# Side-chain changes in a nanobody against an Opitutae CinA family protein

The starting design is a 118-residue nanobody modelled against a CinA family protein from Opitutae, or possibly one domain of it.

Target sequence: MNIARAEQLKKLLAKKPRLKLAAAESLTGGNVQALITSVSGASDYFVGGVTAYTLDEKVRQLGVTRRHAKAVNCVSQQVAVEMAMGACQMFGADLAVATTGYAEPSAKHRIKHPMAWWALVHMQRGGKVAAVSGTVELLGASRLEAQQKIAESVVGMLVAYLESLGAAK

Starting nanobody: EVQLVESGGGLVQAGGSLRLSCAASGSTFSGDDLRWYRQAPGKQRELVASIFTDGGTEYVDSVKGRFTISRDNAENTLYLQMNSLKPEDTAVYYCWDMPLGPYTEYYWGQGTQVTVSS

Predicted complex (target, then binder):
């Protein structure tokens, strides 16, 4: 159930230091933001998000590197990390997640299954920045299913990251 | 952990020039791309310029033709040559080394203050 991850996220972000969260989406089309805001009181920690669906808007809005993004059709580890960094800067957030990928197969780009690069960027005290990134791939998912399942997976990664902070200290 | 040390800032009249430097303290630059950011008073930190391992560069529109990013890999140093400076270029300037991996950590330096008087 996708809302369960949003409820976990709320509990974790209610704890000190009460991090402010943003999102930058491409392929997920706003589904990450919709999931995050599906629980009451999300405005306490979620400051905003953007769906930057084109190369030009990723560059203009999020500071994505045009040359690299053009070469990889906006789908790479670097683009996802840059999108998450851009979201932190755009919204003044401590923490951001980003998604970029293919919501359905693309023969043109040799993509057999829906997939995304995701990234999480955490702007910390003392100028420290942590970046976590990876991929998710879905076998047999329709476009809408892929968008929703990738959003659930990304929120799950965010939950796991926040849990790791508590466990470490 | 790579620590970045920015230098070369100062007070300059509009139309003047400055050259900023950035060195990786106790290490070498590890990322494929190096970048300059700036943060004006009361504003968010924003990208200014990028340089890639093959020497290619990109700039935000407001500095194109005036700023030049360069690197010297033998000296492990990143530069920003700023010409035709304007008051709106007043900011603290930061360099950024962008290593990639499943988990990475990076530290913003203290930056170097650039103040452009009219």
């Amino acid at each position: 159930m996708n809302i369960a991850r949003a409820e976990q996220l709320k509990k974790l972000l209610a704890k000190k230091p009460r991090l402010k969260l943003a999102a930058a989406e491409s392929l997920t089309g706003g589904n990450v933001q919709a999931l995050i805001t599906s629980v009451s009181g999300a405005s306490d920690y979620f400051v905003g998000g953007v769906t930057a669906y084109t190369l030009d808007e990723k560059v203009r809005q999020l500071g994505v590197t045009r040359r690299h993004a053009k070469a990889v059709n906006c789908v790479s580890q670097q683009v996802a990390v840059e999108m998450a960094m851009g979201a932190c800067q755009m919204f003044g957030a401590d923490l951001a997640v980003a998604t970029t990928g293919y919501a359905e197969p693309s023969a043109k780009h040799r993509i057999k299954h829906p997939m995304a690069w995701w990234a999480l960027v955490h702007m910390q005290r003392g100028g420290k920045v942590a970046a976590v990134s990876g991929t998710v791939e879905l076998l047999g998912a329709s476009r809408l299913e892929a968008q929703q399942k990738i959003a659930e997976s990304v929120v799950g990664m965010l939950v796991a990251y926040l849990e790791s902070l508590g466990a470490a200290k | 952990e790579v620590q970045l040390v920015e230098s070369g800032g100062g007070l300059v009249q509009a139309g003047g020039s400055l050259r900023l430097s950035c060195a990786a303290s106790g290490s070498t630059f590890s990322g494929d791309d190096l970048r300059w950011y700036r943060q004006a008073p009361g504003k968010q930190r924003e990208l200014v310029a990028s340089i890639f391992t093959d020497g290619g560069t990109e700039y935000v529109d407001s500095v194109k033709g005036r700023f030049t990013i360069s690197r010297d890999n033998a000296e492990n140093t990143l530069y920003l040559q700023m010409n035709s400076l304007k008051p709106e270029d007043t900011a603290v300037y930061y360099c950024w080394d962008m290593p990639l991996g499943p988990y990475t950590e990076y530290y913003w330096g203290q930056g170097t203050q650039v103040t452009v008087s009219s």

Residues are numbered sequentially along each chain, without an antibody numbering scheme. All structures and outcomes here are computed predictions that no experiment has verified.

The nanobody's CDR3 and the adjoining Trp108 lie along a target strand, forming backbone hydrogen bonds with Gly127, Val129, Ala131 and Ser133. Nearby, the binder's Trp96, Met98 and Leu100 rest against the target helix running through Gln77, Val81 and Met85. In CDR1, Arg35 forms a salt bridge with the target's Glu82, while CDR2 meets target residues Thr65 to Arg67.

Each step changes the reference, the best design up to that point, and is compared with it.

## Step 1: Y106R

Y106R appears neutral for predicted binding, and the starting design remains the reference. Tyrosine and arginine at this CDR3 position make the same backbone hydrogen bond with the target's Val129, an interaction that needs no aromatic ring.

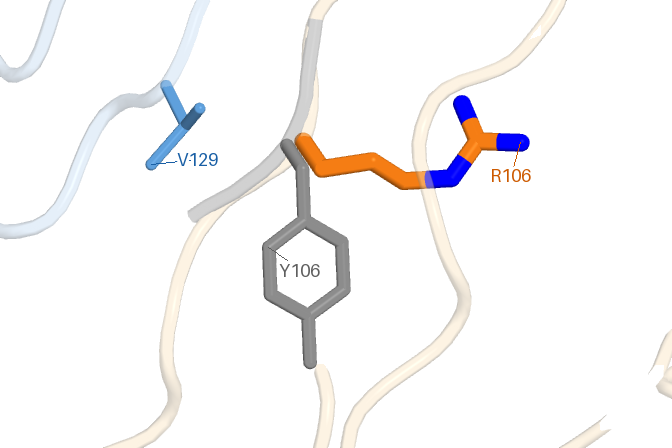
Y106R beside the target's Val129, with the old side chain in gray, the new one in orange and target residues in blue. The close-ups each come from a single predicted structure, whose polar contacts are dashed; some don't hold up in repeat predictions, and the text doesn't count them.

## Step 2: D33Y

In silico, D33Y improves affinity and becomes the reference. In CDR1, Asp33 places a negative charge near the target's Glu82. Tyr33 instead hydrogen-bonds to that glutamate and lies against the target's Gln78, so the gain plausibly comes from replacing repulsion with a favorable polar contact.

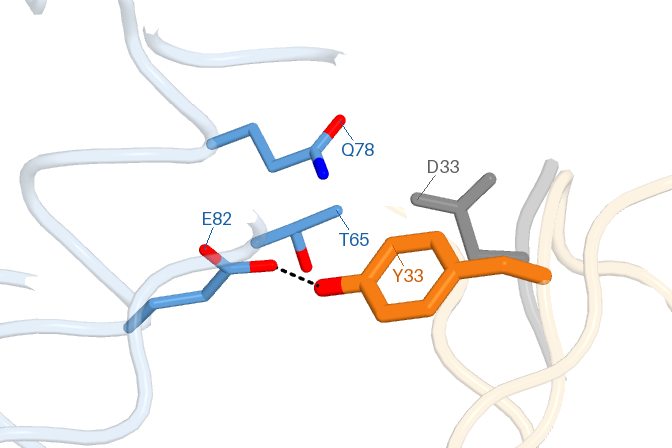
D33Y with target residues Thr65, Gln78 and Glu82.

## Step 3: F52Q/Y106R

According to the model, F52Q/Y106R increases binding, and both changes are carried forward. In CDR2, Gln52 keeps the phenylalanine's contact with the target's Thr65 but leaves Arg67. The binder's Arg106 retains its backbone bond while giving up the tyrosine's packing, and framework Leu47 gains a backbone hydrogen bond to the target's Gln89. The earlier neutrality of Y106R points toward F52Q, but that change is never tested alone.

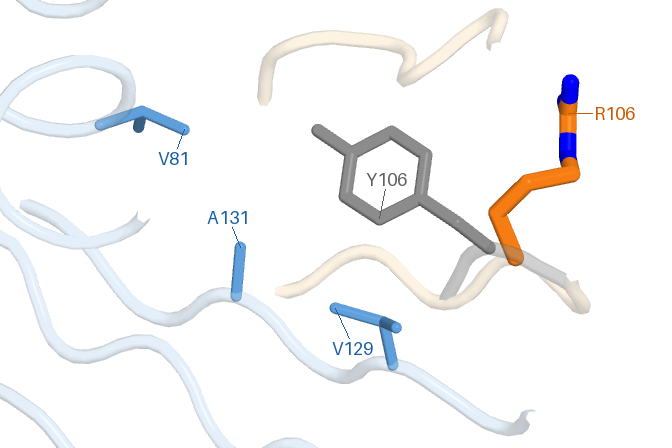
Y106R with target residues Val81, Val129 and Ala131.

## Step 4: T104Y

Given T104Y, the nanobody is predicted to bind far worse. Tyr104 preserves the threonine's backbone bond to the target's Ala131 and adds packing there. However, the binder's Met98 loses Ala131, and Leu100 loses the target's Gln77 and Val81, suggesting that the ring crowds its CDR3 neighbors.

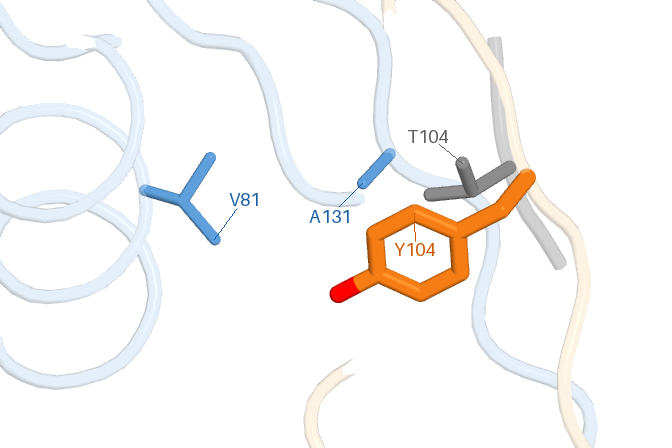
T104Y with target residues Val81 and Ala131.

## Step 5: D32N

For predicted binding, D32N is inconsequential and is not kept. Neither side chain at this CDR1 position engages the target steadily, which may be why removing the charge matters little.

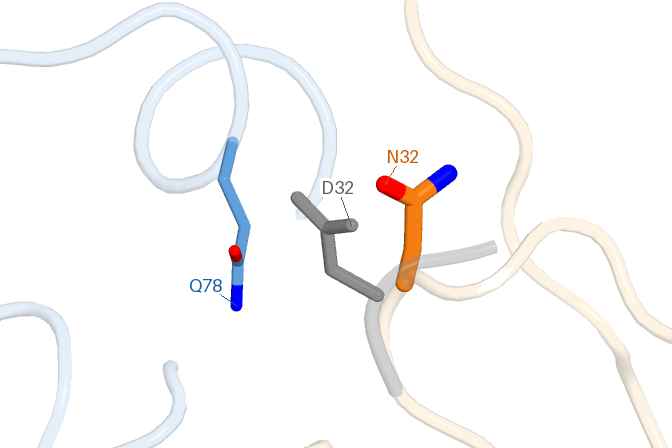
D32N with the target's Gln78.

## Step 6: D32N/Y103F

D32N/Y103F also appears neutral in the model, leaving the reference unchanged. Asn32 only grazes the target's Gln78. In CDR3, Phe103 covers the target's Ala130 and Val132 as the tyrosine does, so the hydroxyl seems dispensable.

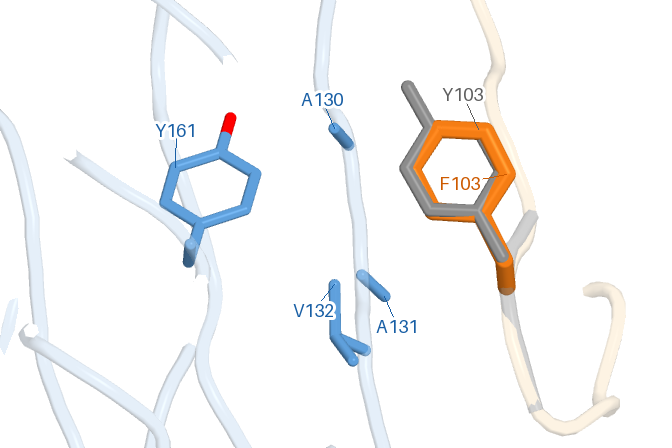
Y103F with target residues Ala130, Ala131, Val132 and Tyr161.

## Step 7: M98N/T104M

With M98N/T104M, computed affinity falls far below the reference. Met98 packs against the target's Val129 and Ala131, whereas polar Asn98 merely brushes Val81. Met104 adds contact with Ala131 while the binder's Leu100 loses Val81, as happens with Tyr104. Either change could be responsible.

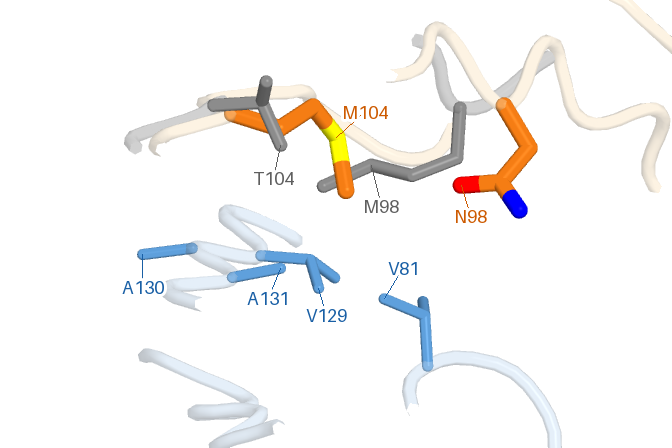
M98N/T104M with target residues Val81, Val129, Ala130 and Ala131.

## Step 8: Y107R

The model indicates that Y107R decreases binding. Arg107, at the end of CDR3, still lies against the target's Lys128 and adds a hydrogen bond to the Gly126 backbone. Placing a positive charge beside that lysine may cost more than the new bond returns.

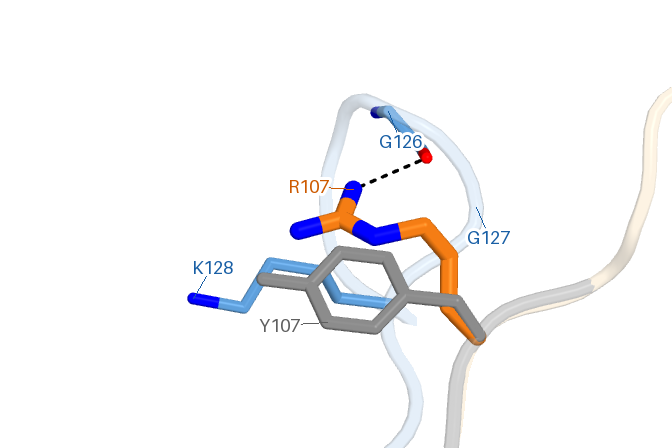
Y107R with target residues Gly126, Gly127 and Lys128.

## Step 9: G101E/Y103N/R106Y

A nanobody carrying G101E/Y103N/R106Y is expected to bind far worse. Glu101 loses the glycine's backbone bonds to the target's Gln77 and Ser133, perhaps because the turn needs glycine's flexibility. Asn103 gains a backbone bond to the target's Ala131 but abandons the ring's contacts with Ala130 and Val132. Tyr106 keeps its backbone bond, making the other two changes likelier causes.

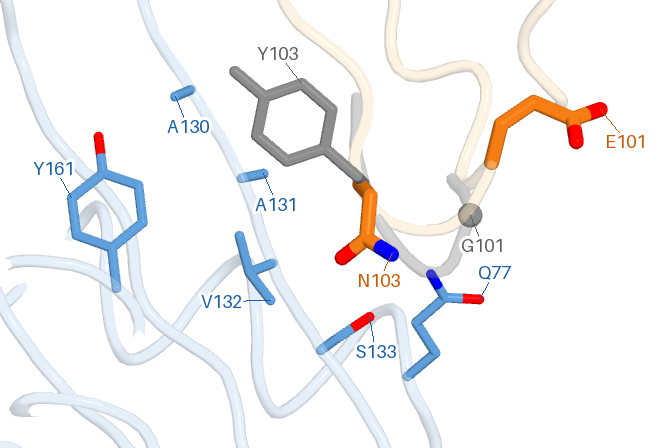
G101E/Y103N with target residues Gln77 and Ala130 to Ser133.

## Step 10: M98I

M98I is harmful to predicted binding. Isoleucine loses the methionine's contacts with the target's Val129 and Ala131 and scarcely reaches Glu82, to which the binder's Tyr33 no longer hydrogen-bonds. Hydrophobicity alone seems insufficient here, and a shorter, β-branched side chain may lack the necessary reach.

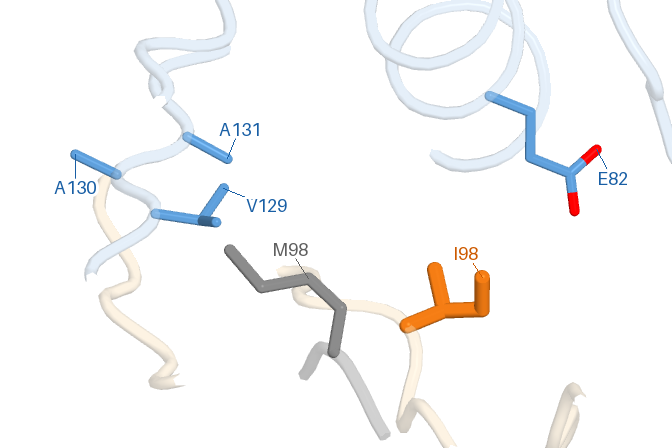
M98I with target residues Glu82, Val129, Ala130 and Ala131.

## Step 11: R35W/L100T/T104S

R35W/L100T/T104S appears to compromise modelled binding. Trp35 keeps a hydrogen bond to the target's Thr65 but loses the Glu82 salt bridge and the bond to the Gly63 backbone. Thr100 gives up nearly all of the leucine's contact with the target helix, while Ser104 retains its backbone bond. The individual costs cannot be separated.

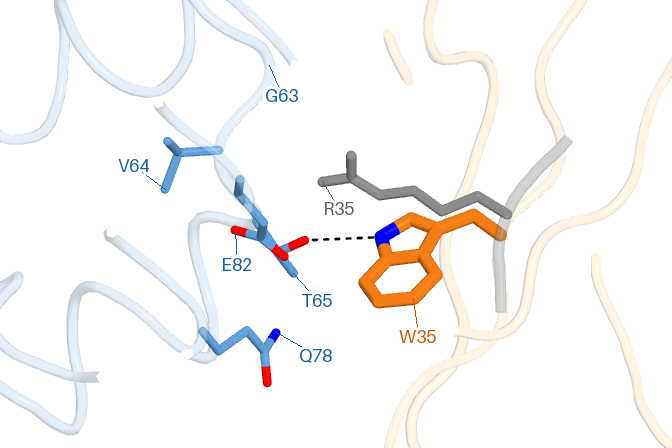
R35W with target residues Gly63, Thr65, Gln78 and Glu82.

## Step 12: R35D

In silico, R35D lowers affinity sharply. Arg35 ties together the target's Gly63, Thr65 and Glu82, whereas Asp35 makes no lasting contact. The aspartate is probably too short for this network, and its charge is unsuited to Glu82.

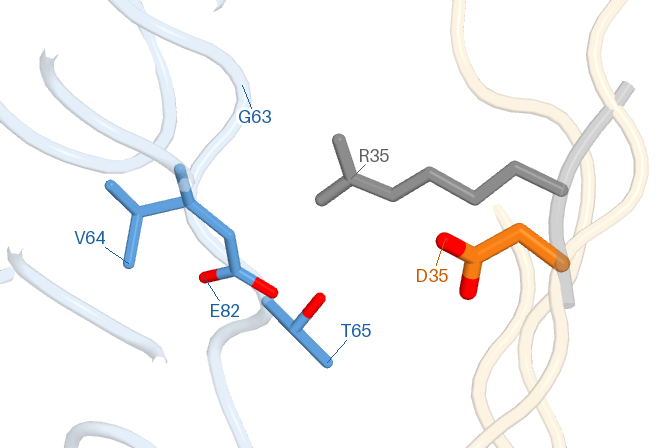
R35D with target residues Gly63, Val64, Thr65 and Glu82.

## Step 13: P102Y/T104L/E105Q

According to the model, P102Y/T104L/E105Q greatly decreases binding. Tyr102 and Leu104 keep their backbone bonds to the target strand, but Gln105 reduces the salt bridge with the target's Lys128 to a hydrogen bond. The binder's Leu100 again loses the target's Val81. Weaker charge pairing, crowding and the loss of proline's rigidity could each contribute.

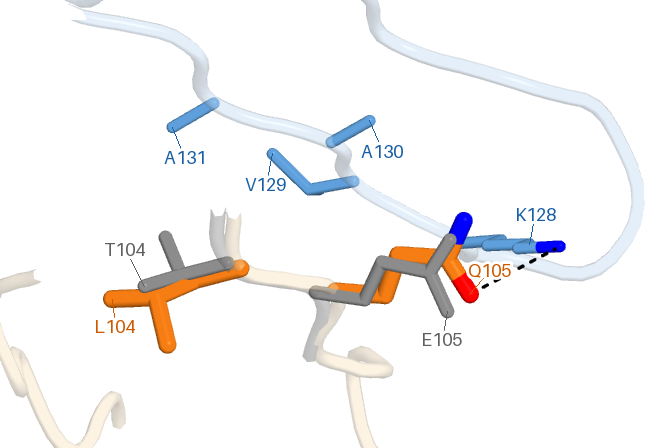
T104L/E105Q with target residues Lys128 to Ala131.

## Step 14: Y33R/L100I

With Y33R/L100I, the nanobody is predicted to bind worse. Arg33 leaves the target's Gln78, forms a salt bridge with Glu82 and hydrogen-bonds to Gly63 and Thr65. Ile100 touches the same helix residues as leucine. These contacts do not readily explain the decline, although Arg33 may compete with the binder's Arg35 for the same partners.

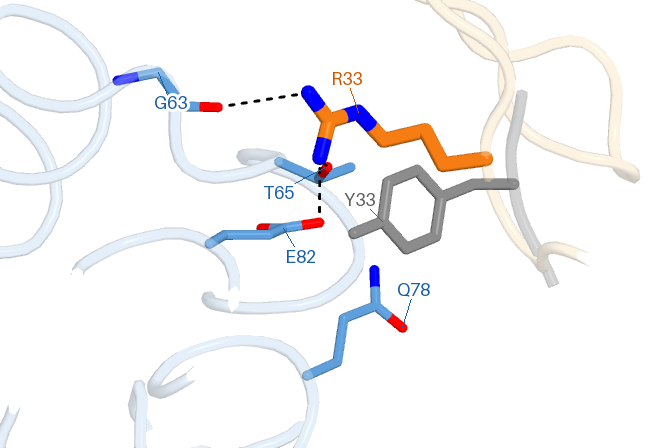
Y33R with target residues Gly63, Thr65, Gln78 and Glu82.

## Step 15: Q52T

Q52T makes little difference to predicted binding and is not retained. Threonine only skims the target's Thr65 and Arg67, suggesting that the glutamine's packing against Thr65 contributes little.

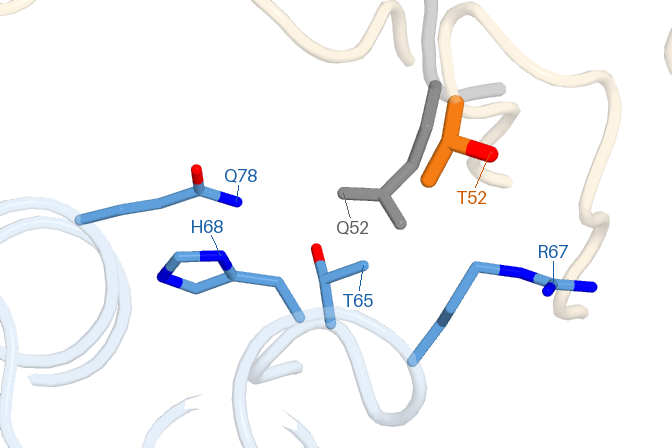
Q52T with target residues Thr65, Arg67, His68 and Gln78.

## Step 16: R106D

R106D appears to compromise predicted binding severely. The model finds no reliable placement for this variant, so its contacts cannot be interpreted. Since tyrosine and arginine both serve opposite the target's Val129, a short, negatively charged side chain may be poorly tolerated there.

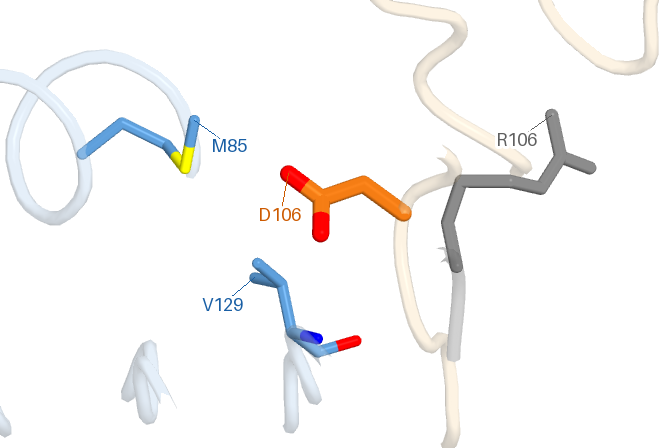
R106D laid onto the reference's pose, with target residues Met85 and Val129.

## Step 17: Y33D/Q52F/M98F

Computed affinity declines with Y33D/Q52F/M98F. Asp33 hydrogen-bonds to the target's Gln78 but restores the like charge beside Glu82, and Phe52 returns to the target's Arg67. Phe98 keeps the methionine's contacts and adds the target's Val81. Because two changes undo parts of earlier gains, the decline says little about Phe98 itself.

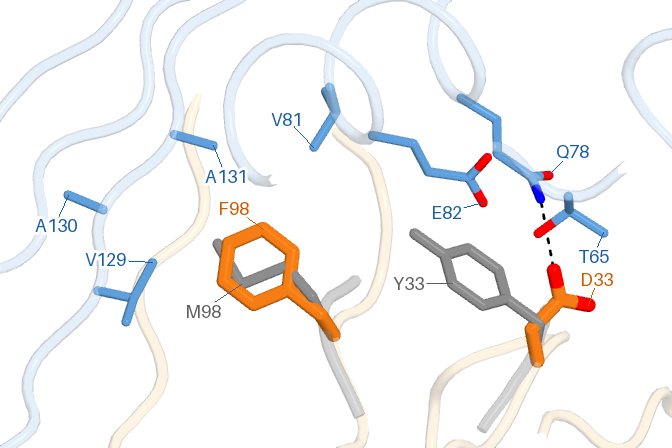
Y33D/M98F with target residues Gln78, Val81, Glu82, Val129 and Ala131.

## Step 18: M98F/P99K/Y103F

The model indicates that M98F/P99K/Y103F increases binding, and all three changes are adopted. Position 98 now packs against the target helix at Val81, Glu82 and Met85 instead of the strand. Lys99, like the proline, has no steady contact, and Phe103 keeps the target's Val132 but not Ala130. In the framework, Tyr37 gains contact with the target's Gln89 and Trp108 with Met85. Fuller coverage of the helix is a plausible explanation, though no single change is isolated.

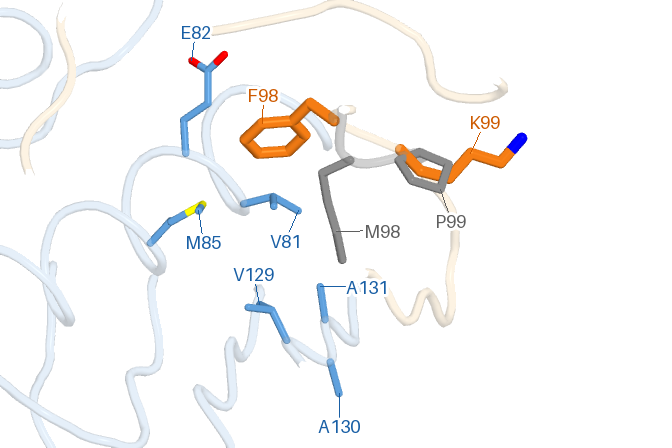
M98F/P99K with target residues Val81, Glu82, Met85, Val129 and Ala131.

## The resulting design

The best design carries D33Y/F52Q/M98F/P99K/Y103F/Y106R. It is predicted to bind far better than the starting nanobody, with a confidently modelled interface.

Final sequence: EVQLVESGGGLVQAGGSLRLSCAASGSTFSGDYLRWYRQAPGKQRELVASIQTDGGTEYVDSVKGRFTISRDNAENTLYLQMNSLKPEDTAVYYCWDFKLGPFTERYWGQGTQVTVSS

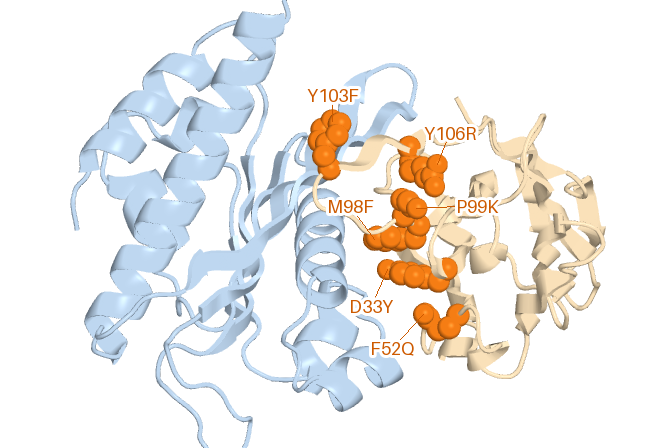
The final complex, with the target in pale blue, the nanobody in pale orange and side chains that differ from the start as orange spheres.

## What the target asks of a binder

The predictions favor a CDR3 that pairs its backbone with the target strand from Gly127 to Ser133. Along it, the best design has Gly101 and Pro102 in the turn, an aromatic ring at 103, a compact threonine at 104, and Glu105 and Tyr107 beside the target's Lys128. Position 106 accepts arginine or tyrosine.

On the target helix, the predictions favor hydrophobic cover of Val81 and Met85, supplied by the binder's Trp96, Leu100, Trp108 and a long or aromatic residue at 98. The target's Glu82 is best met by Arg35 together with an uncharged hydrogen-bond donor, Tyr33. The binder's Asp54 and Glu58 hold the target's Arg66–Arg67 region but are never varied, while positions 32 and 52 show some latitude.

The predictions disfavor aspartate at binder positions 33, 35 and 106, arginine at 107, isoleucine at 98 and bulk at 104. An added contact seems to be of little use when it displaces a neighbor or brings like charges together.